A proline on a helix of the arsenical resistance operon repressor from Pseudomonadota stands out in a site otherwise rich in arginines and glutamines. This repressor is the target, and a 70-residue minibinder meets it mainly through the binder's first and third helices. All structures and changes in binding described here are computed predictions, not experimental observations.

Target sequence: MYSEGTMLDTLTFLKCLAEPTRLNAMLLLQQEGELCVCELTEALGESQPKVSRHLAQLRQCGLLLDSREGQWVYYRLHPELPAWAQGLLREAGLGGNAALAAAKAALGAMANRPGKRCC

Starting binder: QPIDEREYNREEVREILELAREAGKLEEARELLRRLREAGVPHQYAAHLIIAYIEEGDEEPVYEALEEAQ

Here is the predicted structure of the unmutated complex.
């Protein structure tokens, strides 16, 4: 939400992250750079519809972008995310988070992840 | 397990349609999902498009995908 006269509000940012799946999705994307929907689904341990709903909500908040490559959808942090928001997210990633650790382990164990191939 | 690109996961389709019903968009979402499946759009991409439509109200990406599949 970077239109003229509109800025990402701190409370809105925090409210958008106040859900475990949305928080961990953002943390994974910050650390990995770009992930496809199947990688996020596997890492987060929920059904694709639930993950996709959370990702759509994050997109509405202005926190991430999706892009299409052929039949695959990839997500990344919004490139215009303000430095203060990126800093808050980075610091949150330094805290203890067993769910994030499990998500990273699940991502690293995916059998169908040959380089950039999604699913 | 890999999902056949032409076959849709029935439990996830049911879940998607429940989200559409809660949003008051059931009939349109059902029709758009049917059209995406018939056009050969893979399940994961179709689910993404319909969920985005449900949450954001923007059906343009769905129609773009249908045109490209033709």
């Amino acid at each position: 939400m970077y239109s003229e006269g509109t800025m990402l509000d701190t409370l809105t940012f925090l409210k958008c992250l106040a859900e475990p799946t949305r928080l961990n999705a953002m943390l994974l994307l910050q650390q990995e750079g770009e992930l496809c929907v199947c990688e996020l689904t596997e890492a987060l341990g929920e059904s694709q519809p639930k993950v996709s709903r959370h990702l759509a909500q994050l997109r509405q908040c202005g926190l991430l972008l999706d892009s299409r490559e052929g039949q695959w959808v990839y997500y990344r942090l919004h490139p215009e995310l303000p430095a203060w928001a990126q800093g808050l997210l980075r610091e949150a990633g330094l805290g203890g988070n067993a769910a994030l650790a499990a998500a990273k382990a699940a991502l690293g164990a995916m059998a169908n992840r040959p380089g950039k191939r999604c699913c | 397990q890999p999902i056949d690109e032409r076959e849709y996961n029935r439990e996830e389709v049911r879940e998607i349609l429940e989200l559409a019903r809660e949003a008051g968009k059931l009939e349109e979402a059902r029709e758009l999902l049917r059209r995406l499946r018939e056009a050969g759009v893979p399940h994961q991409y179709a689910a993404h498009l319909i969920i985005a439509y449900i949450e954001e109200g923007d059906e343009e990406p769905v129609y773009e995908a249908l045109e490209e599949a033709q």

At the outset, binder residues E12, E15, I16 and I51 surround that proline, target P49. Binder Y45 and H48 lie against a target sheet around V73, while binder E55, E56 and E68 form salt bridges with target R53, R59 and R68, respectively. Each round mutates the current lead, initially this starting binder, and is compared with it.

## Round 1: Beside the proline

What do E12Q and E15W do in helix 1?

Prediction: The binder is predicted to bind far worse. Both glutamates originally touch target P49, and E15 hydrogen-bonds to target S47. The variant cannot be placed reliably, so lost charge and added bulk are only possible explanations.

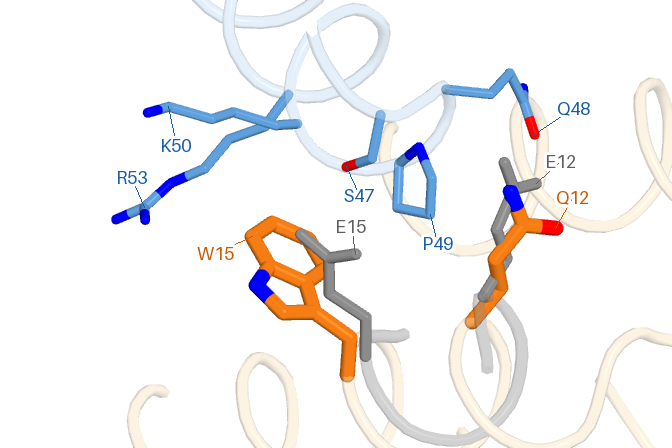
E15W and E12Q near target S47, P49 and K50, with old side chains gray, new ones orange and target residues blue. The close-ups each come from a single predicted structure, whose polar contacts are dashed; the description keeps to bonds found in a majority of the models.

## Round 2: Smaller side chains

How does the binder respond to E12D with H43A?

Prediction: Predicted affinity holds steady, and neither mutation is kept. D12 still reaches target P49, and H43, in helix 3, has only a glancing contact with target Q48 to lose. Binder H48 also stops touching target D66.

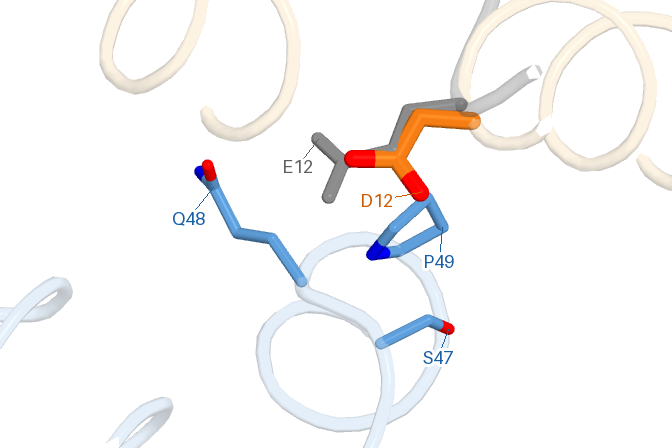
E12D beside target S47, Q48 and P49.

## Round 3: The opening loop

Does P2A matter?

Prediction: The modelled interface is about as good as before, and the lead stays. Neither proline nor alanine makes a lasting target contact here.

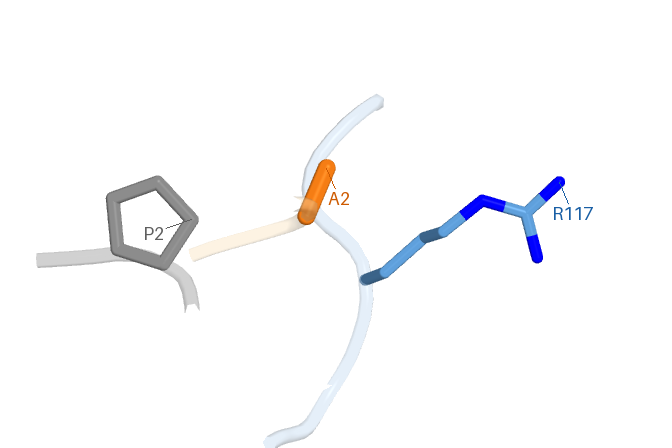
P2A with target R117, the old binder overlaid on the new pose.

## Round 4: Methionine in helix 3

What follows from E56M?

Prediction: Predicted affinity is essentially unchanged, so E56 stays. Methionine gives up the salt bridge to target R59 but rests against target A56, R59 and Q60, while binder E55 loses its backbone hydrogen bond with Q60. Nonpolar packing may offset the polar losses.

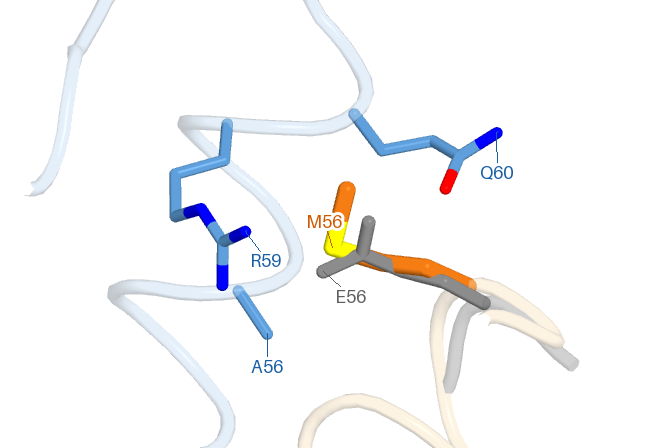
E56M against target A56, R59 and Q60.

## Round 5: Across the interface

What happens with E12R, E15F, P42L and E56Q together?

Prediction: Predicted affinity decreases sharply. In the lead, these positions touch target S47, P49, Q71, R59 and Q60; the variant has no dependable bound structure. Removing three acids and adding an arginine plausibly suits this positive site poorly, but no single mutation can be blamed.

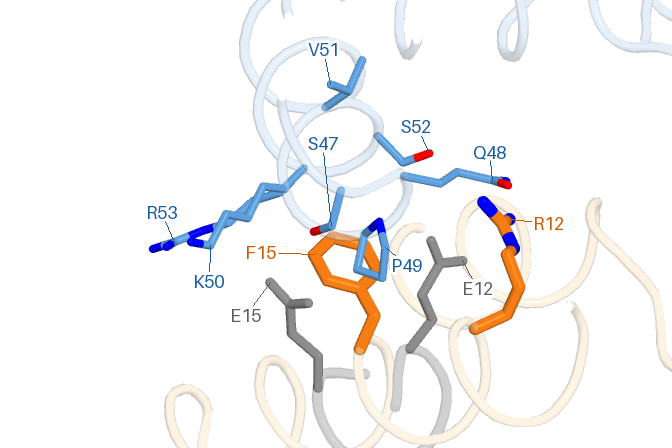
E15F and E12R near target S47 through R53, with the variant overlaid on the earlier pose.

## Round 6: Facing the sheet

What does H48Y do in helix 3?

Prediction: The modelled interface improves, and this variant becomes the current lead. Histidine hydrogen-bonds to target Y75; tyrosine instead bonds to target D66 and lies against target R68, keeping the V73 contact. Binder Y45 gains contact with target Q71, although binder E68 loses its salt bridge. The larger ring may cover the sheet more fully.

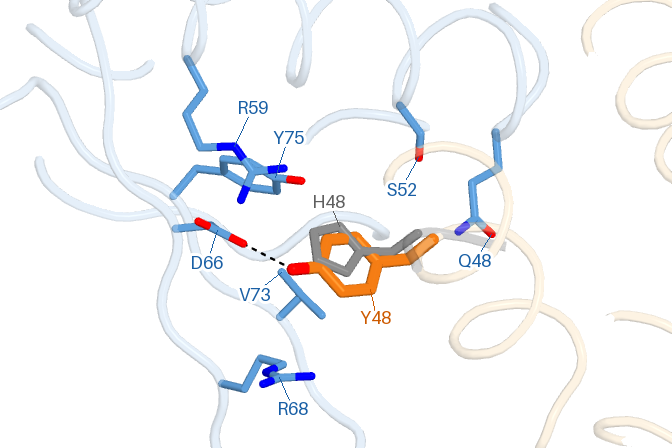
H48Y among target D66, R68, V73 and Y75.

## Round 7: Polar replacements

How do E12T, E15Q, Q44H and Y45T fare?

Prediction: This variant is predicted to bind far worse. In the current lead, E12 and Q44 hydrogen-bond with target Q48, E15 pairs with target K50, and Y45 contacts target R68, Q71 and V73. With no trustworthy pose for the variant, it is unclear which of these contacts matter.

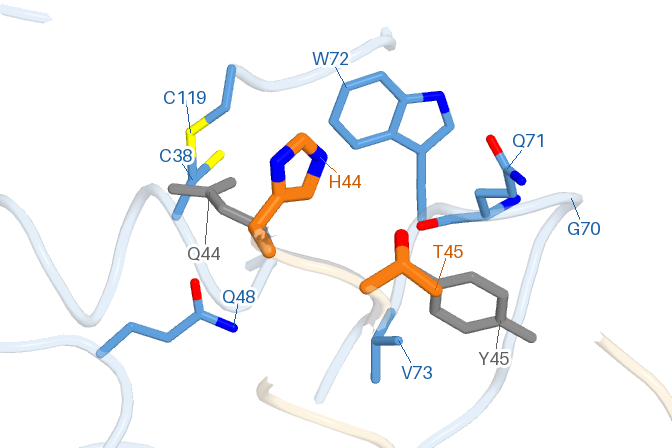
Q44H and Y45T near target Q48, Q71 and V73, with the variant overlaid on the earlier pose.

## Round 8: Both contact helices

What comes of E12D, I16L, Y48F and A52R?

Prediction: Predicted affinity decreases. D12 loses the hydrogen bond to the backbone of target Q48, L16 only grazes target P49, and F48 lacks the hydroxyl that bonds to target D66. R52 forms a salt bridge with D66 but sits near the positive target R59. Any of these costs may contribute.

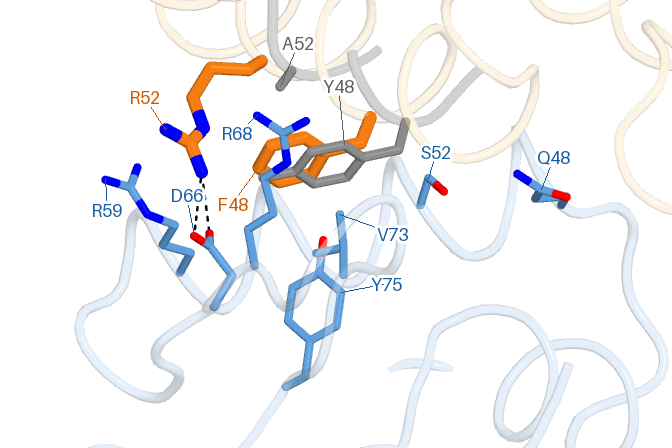
Y48F and A52R near target R59, D66 and V73.

## Round 9: Position 2

What does P2A do in a lead carrying Y48?

Prediction: Binding is predicted to stay about the same. Position 2 again has no stable target contact with either residue, and proline remains.

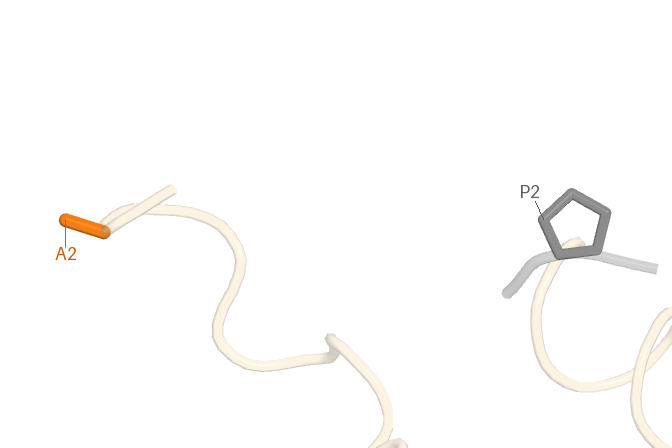
P2A with the old binder overlaid on the new pose and no target residue close enough to draw.

## Round 10: Moving a charge

What is the effect of Y45E with E56N?

Prediction: The modelled interface deteriorates. Binder E45 and E68 gain salt bridges to target R68, but position 45 no longer touches target V73. The short N56 loses the salt bridge to target R59, and binder E55 loses its bond with target Q60. The new charge pairs apparently fail to compensate.

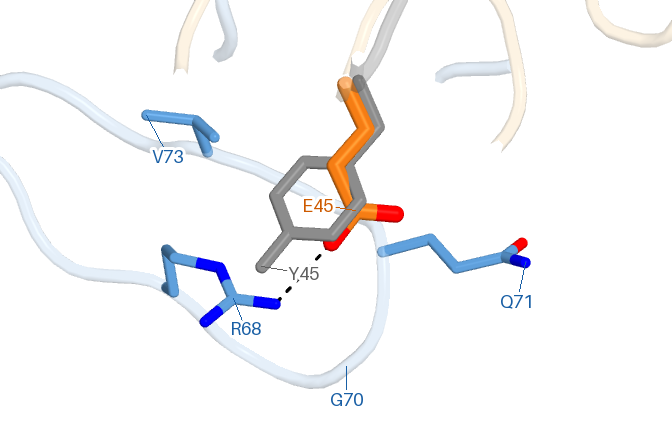
Y45E beside target R68, Q71 and V73.

## Round 11: Acid to amide

How does E56Q behave alone?

Prediction: It is predicted to bind worse. Glutamine still touches target Q60, but a hydrogen bond replaces the salt bridge to target R59. Charge seems useful here, and glutamine may lack the nonpolar packing that methionine offers in exchange.

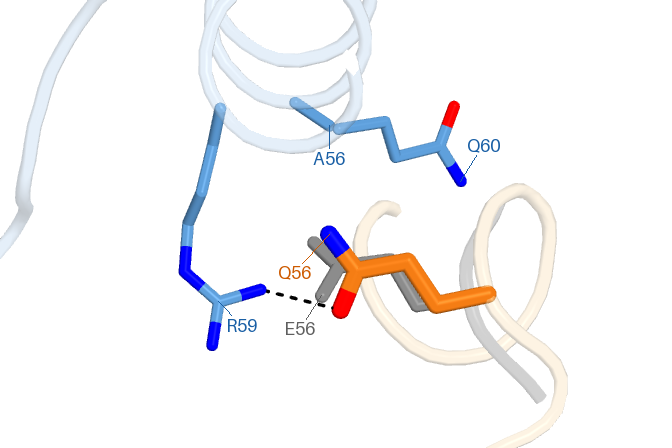
E56Q beside target A56, R59 and Q60.

## Round 12: Neighboring glutamates

What if E55Y and E56I come together?

Prediction: Computed affinity decreases. Both new side chains touch the target, but the salt bridges from these positions to target R53 and R59 disappear, as do the contacts of E55 with target A56 and Q60. A new bridge from binder D58 to R59 appears insufficient.

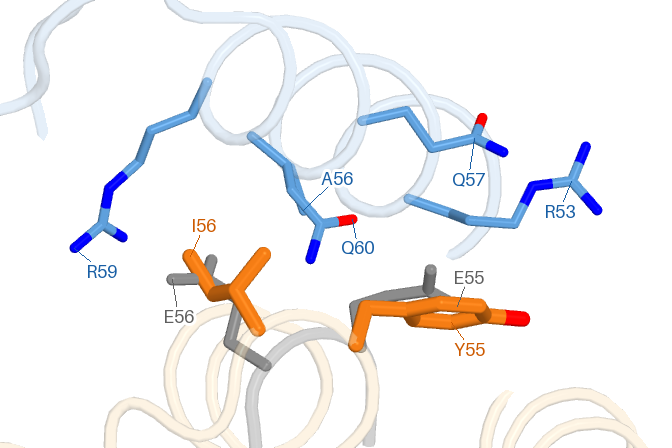
E55Y and E56I along target R53, A56, R59 and Q60.

## Round 13: A shorter acid

What does E12D do by itself?

Prediction: Predicted affinity stays level, and the lead is unchanged. Aspartate keeps the charge and the contact with target P49, so the lost hydrogen bond to the backbone of target Q48 seems dispensable.

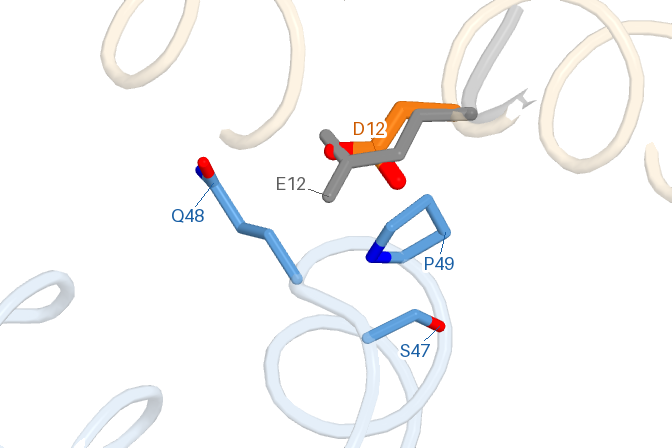
E12D next to target S47, Q48 and P49.

## Round 14: Loop and helix 1

What results from E5A with L19Y?

Prediction: Predicted affinity increases, and both mutations are carried forward. Where leucine touches only target R53, tyrosine spans target P49, K50 and R53, and binder E22 gains a salt bridge to R53. Position 5 makes no lasting contact either way, so the broad ring is the likelier cause, though it is not tested alone.

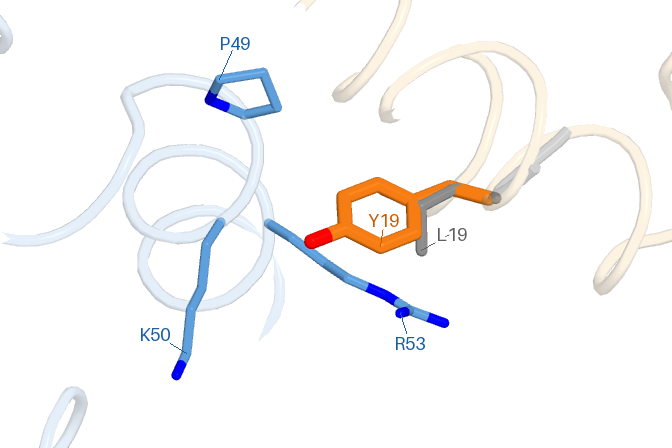
L19Y against target P49, K50 and R53.

## Round 15: Relocating a ring

How do Q1S, E12D, Y48E and A52Y work together?

Prediction: The variant is predicted to bind better and becomes the current lead. E48 trades contacts with target D66 and R68 for hydrogen bonds to target S52 and Y75, and sits against target V37 and V73. Y52 reaches target R59, which alanine does not.

Binder E56 gains a hydrogen bond to target Q60, while binder E55 loses one to target Q57. S1 makes no steady contact and D12 still touches target P49, so positions 48 and 52 probably matter most, though their effects are not separated.

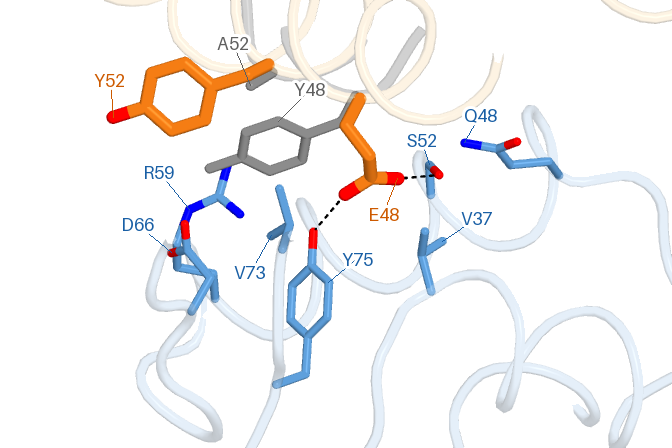
Y48E and A52Y among target V37, S52, R59, V73 and Y75.

## Round 16: Amides, a ring and a hydroxyl

What happens with D12Q, I16F, A47S and E48Q?

Prediction: The modelled interface deteriorates greatly, and the lead stands. In that lead, D12 and I16 touch target P49, A47 brushes target Q48, and E48 bonds to two target hydroxyls. No reliable pose emerges, so lost charge and crowding at the proline remain guesses.

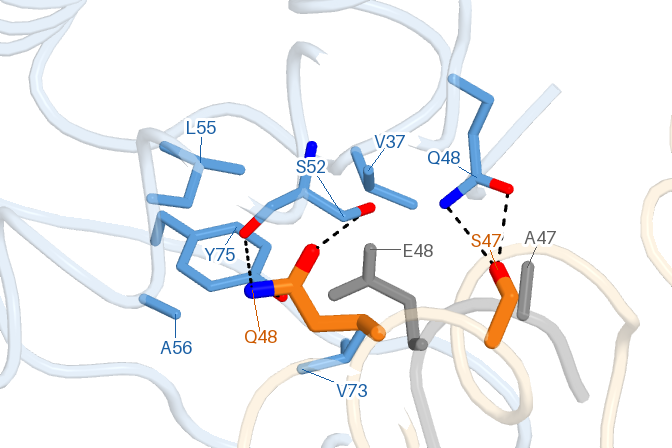
E48Q and A47S near target V37, Q48, S52 and Y75.

## What the predictions favor

The best design comes from round 15 and is predicted to bind far better than the start. It carries Q1S, E5A, E12D, L19Y, H48E and A52Y.

Final binder: SPIDAREYNREDVREILEYAREAGKLEEARELLRRLREAGVPHQYAAELIIYYIEEGDEEPVYEALEEAQ

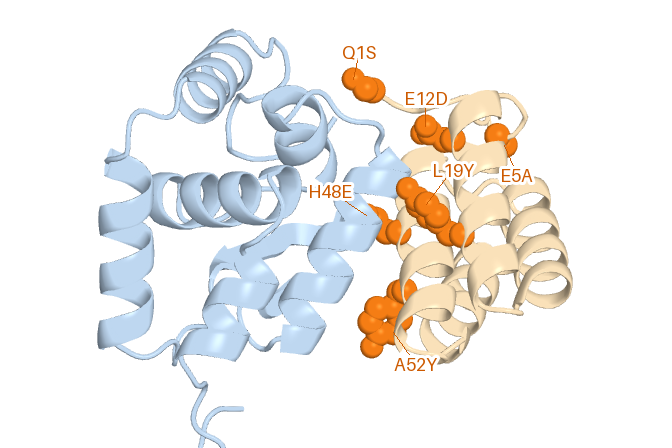
The final complex, with the target pale blue, the binder pale orange and side chains that differ from the start as orange spheres.

Around target P49, the predictions favor binder I16, I51 and a broad tyrosine at 19, flanked by an acid of either length at 12 and glutamate at 15. Toward the target sheet, they favor binder Y45 and a hydrogen-bonding side chain at 48: tyrosine or, better, glutamate accompanied by Y52. Binder glutamates at 22, 55, 56 and 68 complement the target's arginines, although methionine is tolerated at 56 in the starting binder.

The predictions discourage an amide at binder position 56 and, less certainly, a positive charge beside target R59. Above all, they discourage stripping acids from the binder near target P49: every large predicted loss removes the acid at 12 along with one at 15 or 48, though none isolates a single cause.